Designing a minibinder for an Rrf2 family transcriptional regulator

The target is an Rrf2 family transcriptional regulator from Acidobacteriota.

Target sequence: MIIVQVFLKSKYKSGEKNPHLGHLLMVFSKATGYGIRALAYLARQTDLRLCGLNEIAVSERIPPEYLRKLLAELRRHRIVQSVKGVHGGYLLALAPEKISLWDVFRVLDHDPYLDECILCLSRDEDPSCPFCGEWKRIRDDLVAVLKNKTIADFATD

Starting binder sequence: SSEEVLERLERVYRRVRAARRAGRKVGPVPSLEEVRELVRGSSEPERKVFETLALLLEAAAESPPDEPWEEMIERVIERLRELRREAAQ

Co-folded model of the target and the binder:
């Protein structure tokens, strides 16, 4: 359960001084973590060249067939674009600073528990549930962080 | 000159954009090979971005009108303008 791991980890995030995107995988699904890494790789190509699937997979250590599925979903939601042919490949469809981590999370995480209380599985607060208020506060803080960070923040040398 | 090539490709883009917005058939665009010949004298960073622009224009011309290509192509064009300004300094 990703949401439970996020709750347990959020109080200690300030201790990370040199975060590789791998540390963020404890907060997201594997799909979202790989997606962020692939997008950051594309963002680092300042010559805006098209990058092939295998190139990205090798560089970011993502299983190629899994990466293919992730890139297809990101393309369907217009975060990446692909060009066919021997000279083709992938590039970002938007400037990296316009792609929030929230955008990637919403595309690649199909179980959006961030919209619900994990105990009640409801979008409405249950006044009889002692957890819903605290969960909403944690959820809102997490969502704010995801909206505030972009792919550009992970494309630095 | 690569400045003349950029101006030419910008005109092609404007034609492609207008046709796509109007739902009209998009006319021919330069091939990758044609663009490679036109920019053979340019620096390698410029050549790579010109090649990306050529590929994107061709893909956009062949894509459904509702598929969004404008921001991506415009970002590539702006990168070429940036590289041209740096070369002039």
């Amino acid at each position: 359960m990703i949401i439970v791991q996020v709750f347990l980890k959020s109080k200690y995030k300030s201790g990370e001084k040199n975060p590789h995107l791998g540390h963020l995988l404890m907060v997201f699904s594997k799909a979202t973590g790989y997606g962020i890494r692939a997008l950051a790789y594309l963002a680092r190509q300042t010559d805006l060249r098209l990058c092939g699937l295998n190139e990205i997979a090798v560089s970011e250590r993502i299983p190629p067939e899994y990466l293919r599925k992730l890139l297809a979903e990101l393309r369907r939601h217009r975060i990446v674009q692909s060009v066919k042919g021997v000279h083709g490949g992938y590039l970002l469809a938007l400037a990296p600073e316009k792609i929030s981590l929230w955008d990637v999370f919403r595309v690649l995480d199909h179980d959006p528990y961030l919209d619900e209380c994990i105990l009640c599985l409801s979008r409405d607060e249950d006044p009889s549930c002692p957890f819903c208020g605290e969960w909403k506060r944690i959820r809102d803080d997490l969502v704010a962080v995801l909206k505030n960070k972009t792919i550009a923040d992970f494309a630095t040398d | 000159s690569s400045e003349e090539v950029l101006e030419r490709l910008e005109r092609v883009y404007r034609r492609v954009r207008a046709a796509r917005r109007a739902g009209r058939k998009v006319g021919p665009v330069p091939s990758l090979e044609e663009v490679r010949e036109l920019v053979r004298g340019s620096s390698e960073p410029e050549r790579k971005v010109f090649e990306t622009l050529a590929l994107l224009l061709e893909a956009a011309a062949e894509s459904p009108p509702d598929e969004p290509w404008e921001e991506m192509i415009e970002r590539v064009i702006e990168r070429l303008r940036e590289l041209r300004r740096e070369a002039a300094q």

All structures and binding outcomes here are computer predictions, not measurements.

1. L55A/E67I gives a large predicted loss, and the binder can no longer be placed reliably on the target. In the starting design, L55 in helix 3 rests against target L50 and H87, while the loop residue E67 forms a salt bridge with target R75 and a hydrogen bond with target Q81. Alanine has less nonpolar reach, and isoleucine can make neither polar bond, so either replacement could be responsible. The starting design remains the running best.

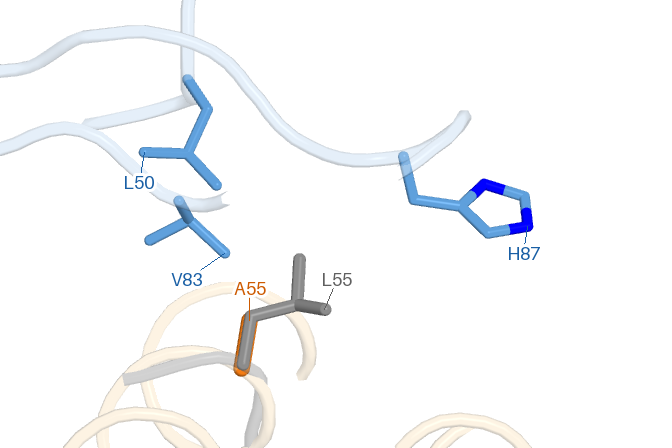
L55A near target L50, V83 and H87, overlaid on the earlier pose, with the old side chain gray, the new one orange and target residues blue. Throughout, dashed lines are the polar contacts of just the one model drawn; the discussion ignores those that don't recur across predictions.

2. E71R/R75V, both in binder helix 4, is predicted to diminish binding sharply and leaves the binding mode uncertain. Binder E71 pairs with target K98, so arginine puts like charges together. Binder R75 hydrogen-bonds to the backbone of target L92 and lies along L94 and A95, roles for which valine lacks both the donor groups and the length. The two effects cannot be separated.

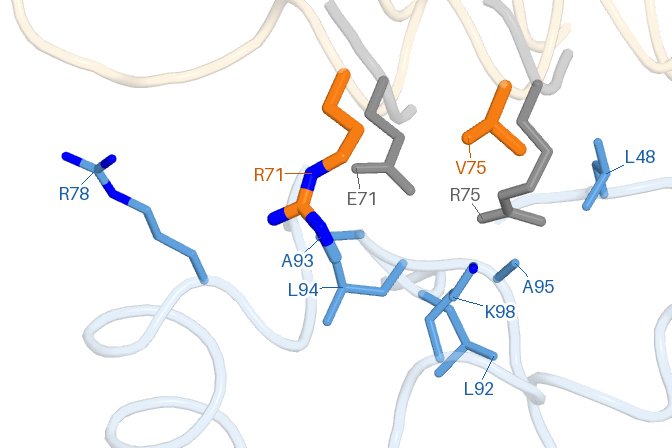
E71R/R75V with target L48, residues L92 to A95, and K98.

3. E67R/R79P is predicted to be very damaging, with no dependable docking arrangement. Arginine at binder position 67 may be repelled by target R75, the glutamate's former partner. Binder R79, in helix 4, normally bonds to the backbone of target T46 and leans on L48. Proline cannot donate that hydrogen bond and may also distort the helix.

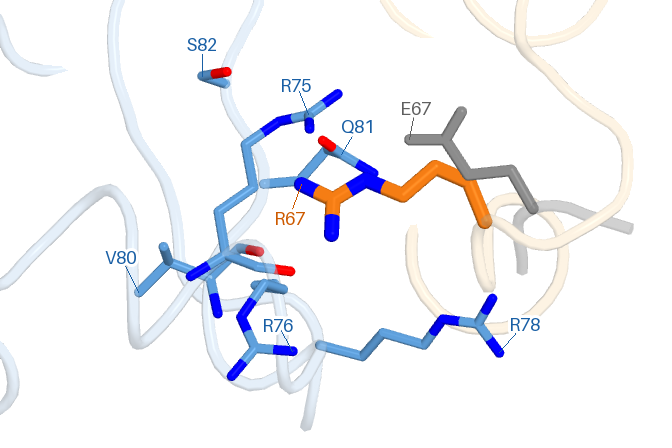
E67R beside target R75, R78 and Q81, overlaid on the earlier pose.

4. D66M/R79F brings a large predicted loss, and the model settles on no trustworthy complex. The binder's loop residue D66 has no consistent partner on the target, whereas its R79 reaches target T46 and L48. Phenylalanine offers bulk but no side-chain hydrogen bond, which is one plausible explanation. Losing the aspartate could also matter.

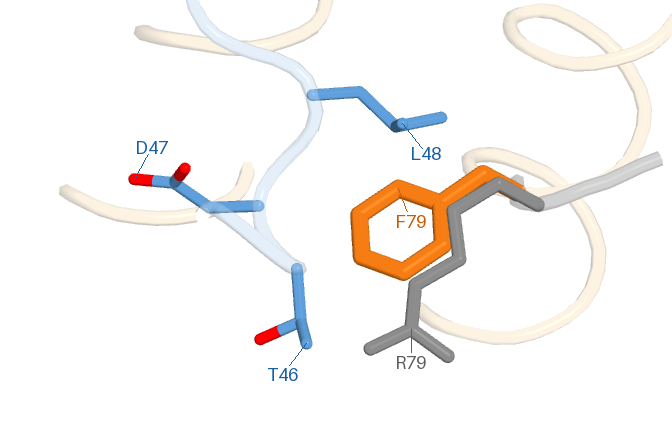
R79F next to target T46, D47 and L48.

5. A59I alone is predicted to diminish binding greatly, leaving the binder's position unresolved. Binder A59, in helix 3, sits against target V83. Since isoleucine is also nonpolar, the likely problem is size: a methyl group fits here, and a larger, branched side chain may hold the two surfaces apart.

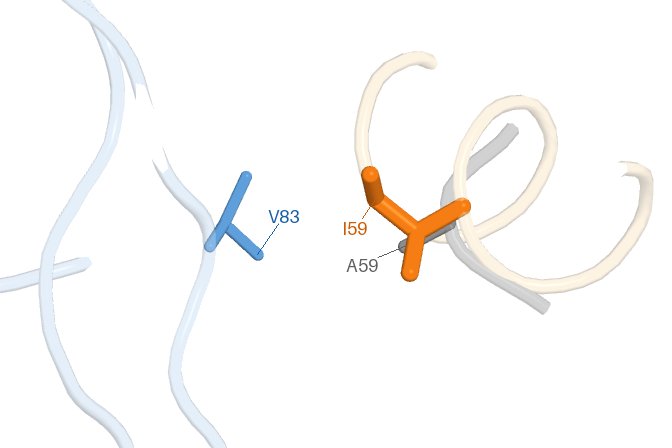
A59I facing target V83.

6. E67T/W69L produces a large predicted loss, again without a credible bound arrangement. Threonine cannot reproduce the salt bridge from binder E67 to target R75. Binder W69, in helix 4, covers target Q81 with its broad ring, and leucine offers a smaller surface. Both changes plausibly weaken the same patch.

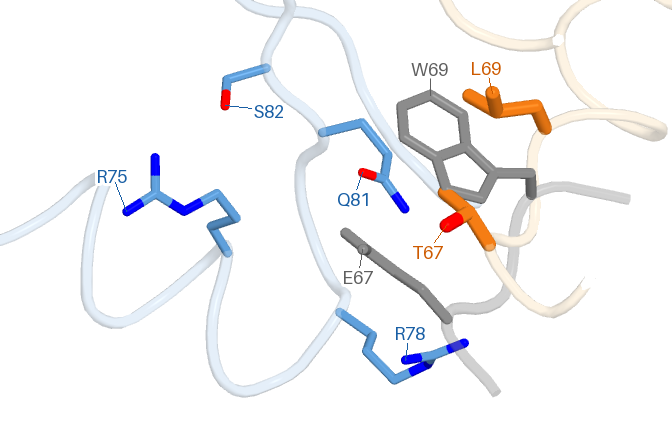
E67T/W69L with target R75, R78, Q81 and S82.

7. D66Y is predicted to diminish binding. The tyrosine meets target Q81, where the aspartate had no lasting contact, but its neighbours rearrange. Binder W69 loses Q81, binder P68 moves from target R78 to A93, and binder E67 comes against R78. The new ring seems to compete with the tryptophan, showing how an added contact can displace an existing one.

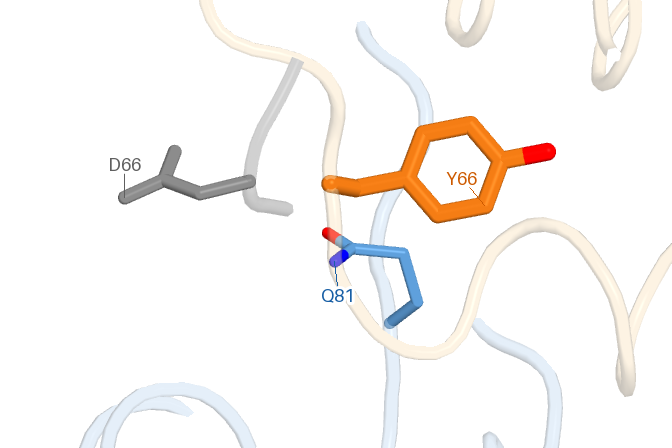
D66Y beside target Q81, with the earlier binder overlaid on the new pose.

8. L55M/R75H leads to a predicted loss. Binder M55 keeps the leucine's partners, target L50 and H87. Binder H75 touches target L48 and A95 but gives up the arginine's contact with L94 and its hydrogen bond to the L92 backbone. A new bond from the backbone of binder P68 to target Q81 does not compensate. The contacts point toward the histidine, although a poorer methionine fit cannot be excluded.

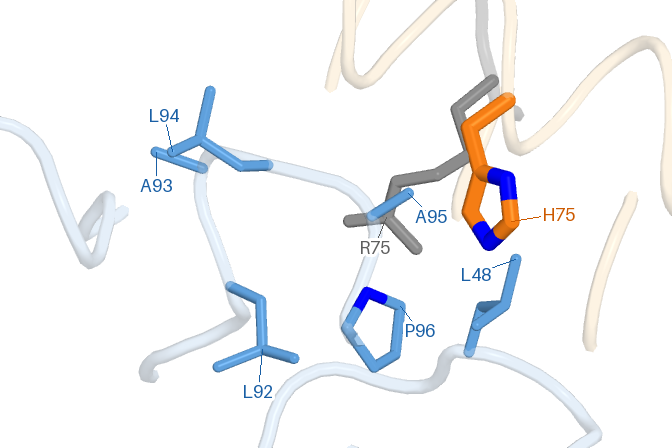
R75H with target L48 and residues L92 to P96.

9. L32Q/R36Y, in binder helix 2, is predicted to be damaging. Glutamine still meets target H87, as leucine did, while tyrosine loses the arginine's faint touch on that residue. Elsewhere, binder K48 stops resting against target D47. A polar glutamine may suit the histidine ring less well than leucine, but these modest contact changes do not establish a cause.

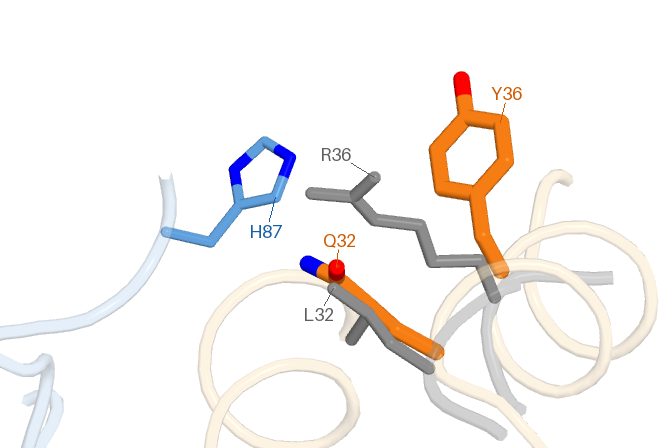
L32Q/R36Y near target H87.

10. E71Y yields a predicted gain. Binder position 71 trades its salt bridge with target K98 for a ring lying along target A93, L94, A95 and P96, a largely nonpolar stretch that suits an aromatic side chain. Binder D66 now forms a salt bridge and a backbone hydrogen bond with target R78, and binder P68 reaches target A93. These additions apparently outweigh the contacts lost between binder K48 and V49 and target D47, and between binder M72 and target Q81. The E71Y design becomes the running best.

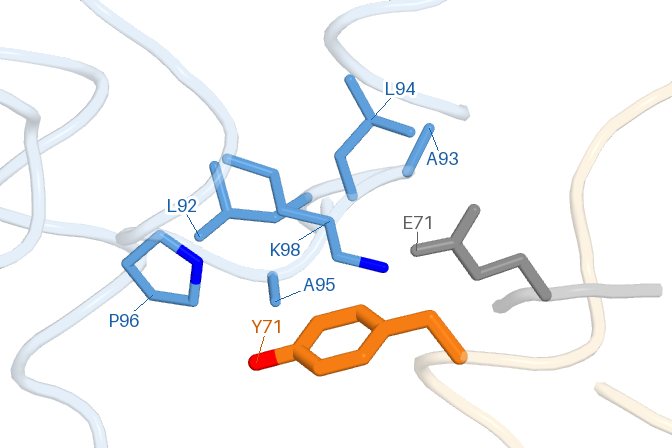
E71Y with target residues L92 to P96 and K98.

11. R36L/W69S causes a large predicted loss relative to the new running best. Binder position 36 gives up only a glancing contact with target H87. Binder W69, by now covering both target Q81 and V83, becomes a serine that hydrogen-bonds to Q81 and the A93 backbone. Meanwhile, binder D66 loses its backbone bond to target R78, E67 its bond to target Q81, and P68 its contact with target A93. The likeliest reading is that small polar contacts cannot replace the ring, though the serine is not tested alone.

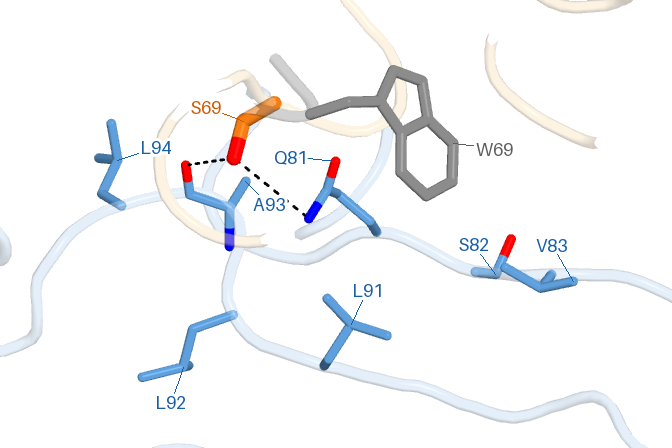
W69S with target Q81 to V83 and L91 to L94.

12. L55N is predicted to diminish binding. Where the binder's leucine nestles against target L50 and H87, asparagine only grazes them and nearby V83. This single replacement suggests that the site needs a well-fitting nonpolar side chain, a reading compatible with the earlier alanine and methionine variants.

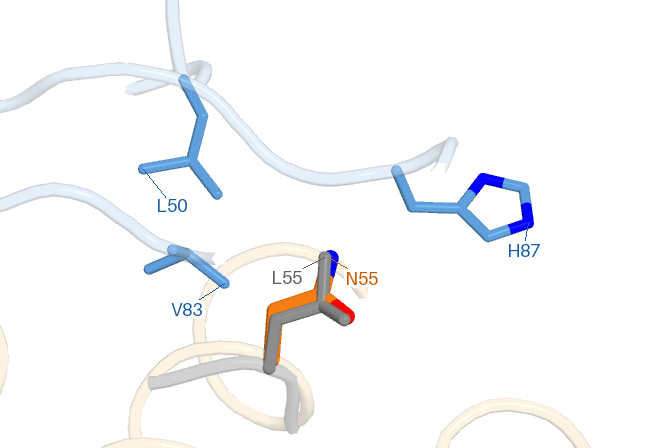
L55N among target L50, V83 and H87.

13. E67D/M72P is predicted to boost binding. Binder D67 keeps the salt bridge to target R75 but drops the hydrogen bond to target Q81, which now bonds to the backbone of binder P68. Binder P72 retains the methionine's contact with target L91 and adds A93. Proline is often accommodated near the start of a helix, as here, and the two compact side chains may let this region seat more closely. Neither can be credited alone, and both join E71Y in the running best.

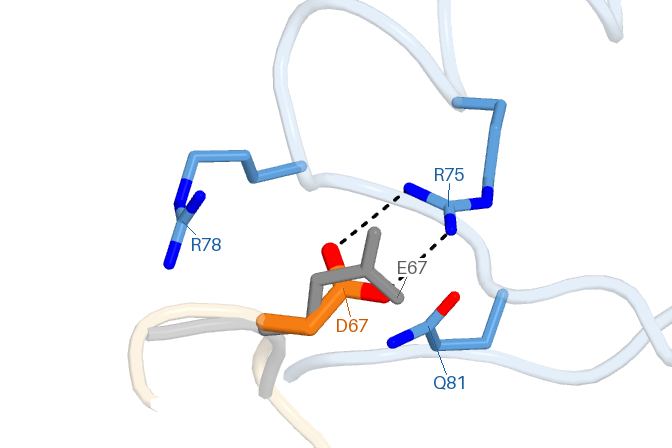
E67D with target R75, R78 and Q81.

14. L56Q/R79I is predicted to be highly damaging. Binder Q56, in helix 3, still touches target L91 and adds a hydrogen bond to the backbone of target L48, while binder position 79 switches from target L48 to D47. Binder W69 gains target L91, but the backbone of binder P68 loses target Q81. Placing an amide against a leucine and a hydrocarbon against an aspartate may be a poor match at both sites.

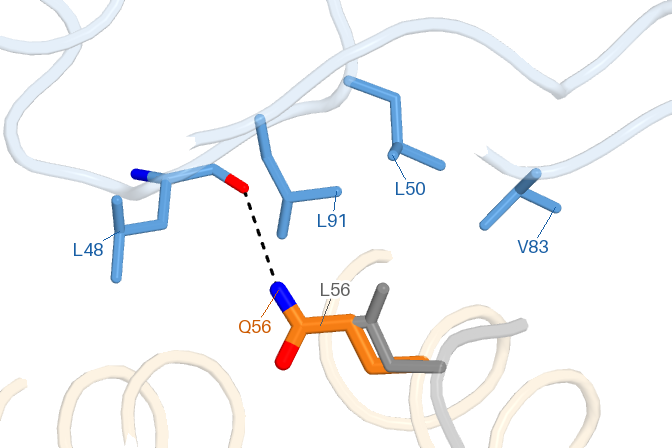
L56Q with target L48, L50, V83 and L91.

15. P68V/P72D results in a large predicted loss. Binder P68 fits against target R78 and Q81 and bonds to Q81 through its backbone, whereas valine merely brushes them. Binder D72 keeps target L91 but loses A93, and it brings a charge to a nonpolar surface. Removing both prolines may also loosen the turn into helix 4.

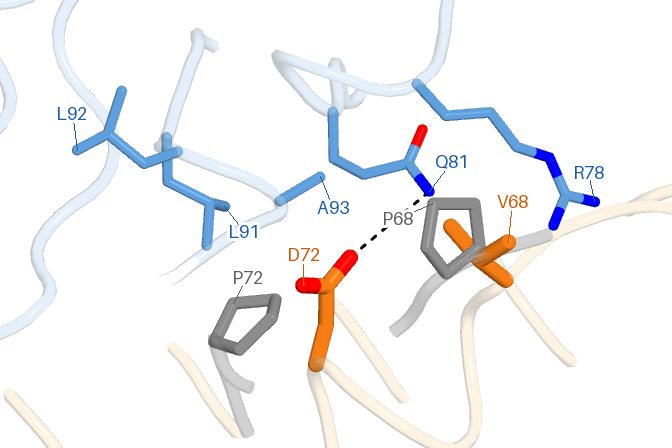
P68V/P72D with target R78, Q81 and L91 to A93.

16. A54I is predicted to be tolerated, with essentially no change in binding. Neither alanine nor isoleucine at this helix 3 position makes a persistent target contact. Unlike the same replacement at binder position 59, the extra bulk apparently lies clear of the interface. The running best keeps A54.

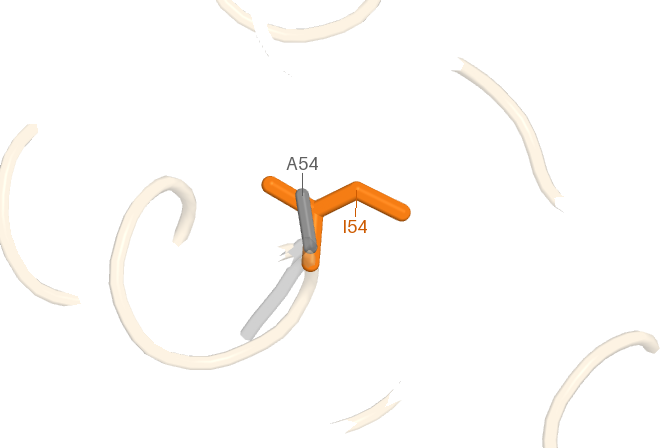
A54I, with no target residue near enough to be drawn.

17. D67A/P68I gives a predicted loss. Binder A67 forfeits the salt bridge to target R75 and only skims target Q81. Binder I68 preserves the contact with target R78 and the backbone bond to Q81, but no longer lies snugly against Q81. The missing charge fits the losses in other variants without an acid at position 67, although removing the proline may contribute too.

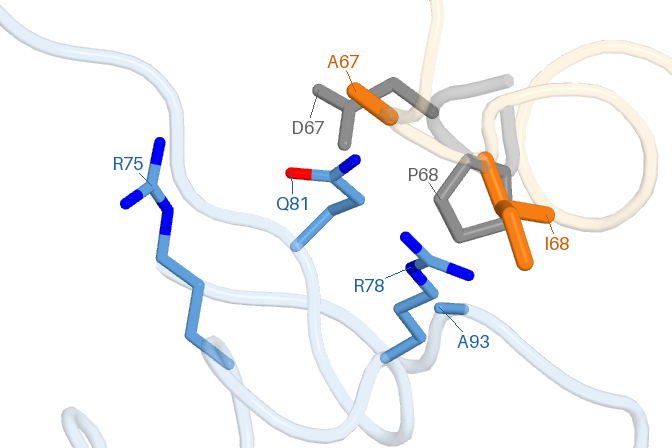
D67A/P68I with target R75, R78, Q81 and A93.

18. L32H/W69N is predicted to diminish binding. Binder H32 still meets target H87, but N69 makes only faint contact with target R75 and Q81 in place of the tryptophan's cover over Q81 and V83. The binder shifts: its K48 and V49 regain target D47 and its Y71 reaches target Q81, while D66 loses its bonds to target R78 and D67 its salt bridge to target R75. The tryptophan may help hold the acidic loop in register, though the histidine's share is unknown.

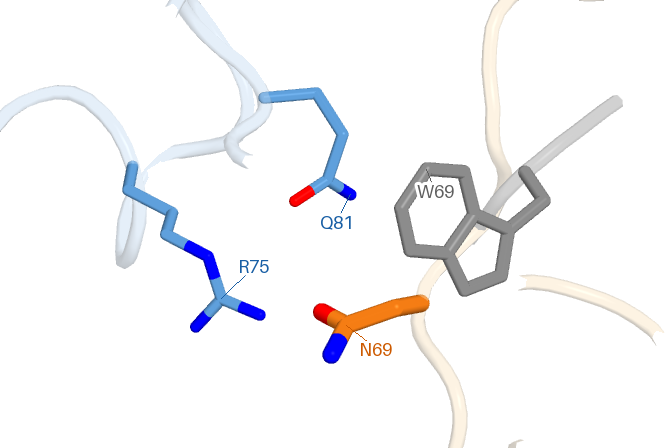
W69N near target R75 and Q81, with the earlier binder overlaid on the new pose.

The best design overall comes from trial 13 and carries E67D/E71Y/M72P. It shows a large predicted gain over the starting design, with a confidently modelled interface.

Final binder sequence: SSEEVLERLERVYRRVRAARRAGRKVGPVPSLEEVRELVRGSSEPERKVFETLALLLEAAAESPPDDPWEYPIERVIERLRELRREAAQ

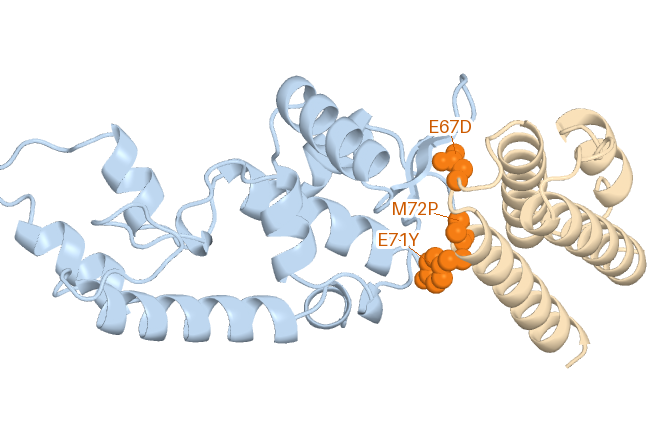
The whole final complex, with the target pale blue, the binder pale orange and the side chains that differ from the start as orange spheres.

The predictions favor a binder that combines close nonpolar contact with an acidic loop. In helix 3, they favor leucine at 55 against target L50 and H87, and a small alanine at 59 against target V83. Binder L56 meets target L91, and L32 in helix 2 meets target H87. In the loop, binder D66 and D67 pair with target R78 and R75 respectively, while P68 fits against target R78 and Q81.

In helix 4, the predictions favor broad aromatic rings, with W69 over target Q81 and V83 and Y71 along target L92 to A95, followed by a compact P72 against target L91 and A93. Binder R75, V76 and R79 gather around target L48, and every variant replacing either arginine is predicted to bind less well.

Single replacements argue most directly against added bulk at binder position 59, a small polar residue at 55 and tyrosine at 66. Paired replacements argue, less certainly, against removing the acid at 67, the proline at 68 or the tryptophan at 69, and against polar residues at 32 or 56 or a charge at 72. On this target, new hydrogen bonds are not predicted to rescue a design that gives up well-fitted nonpolar contact.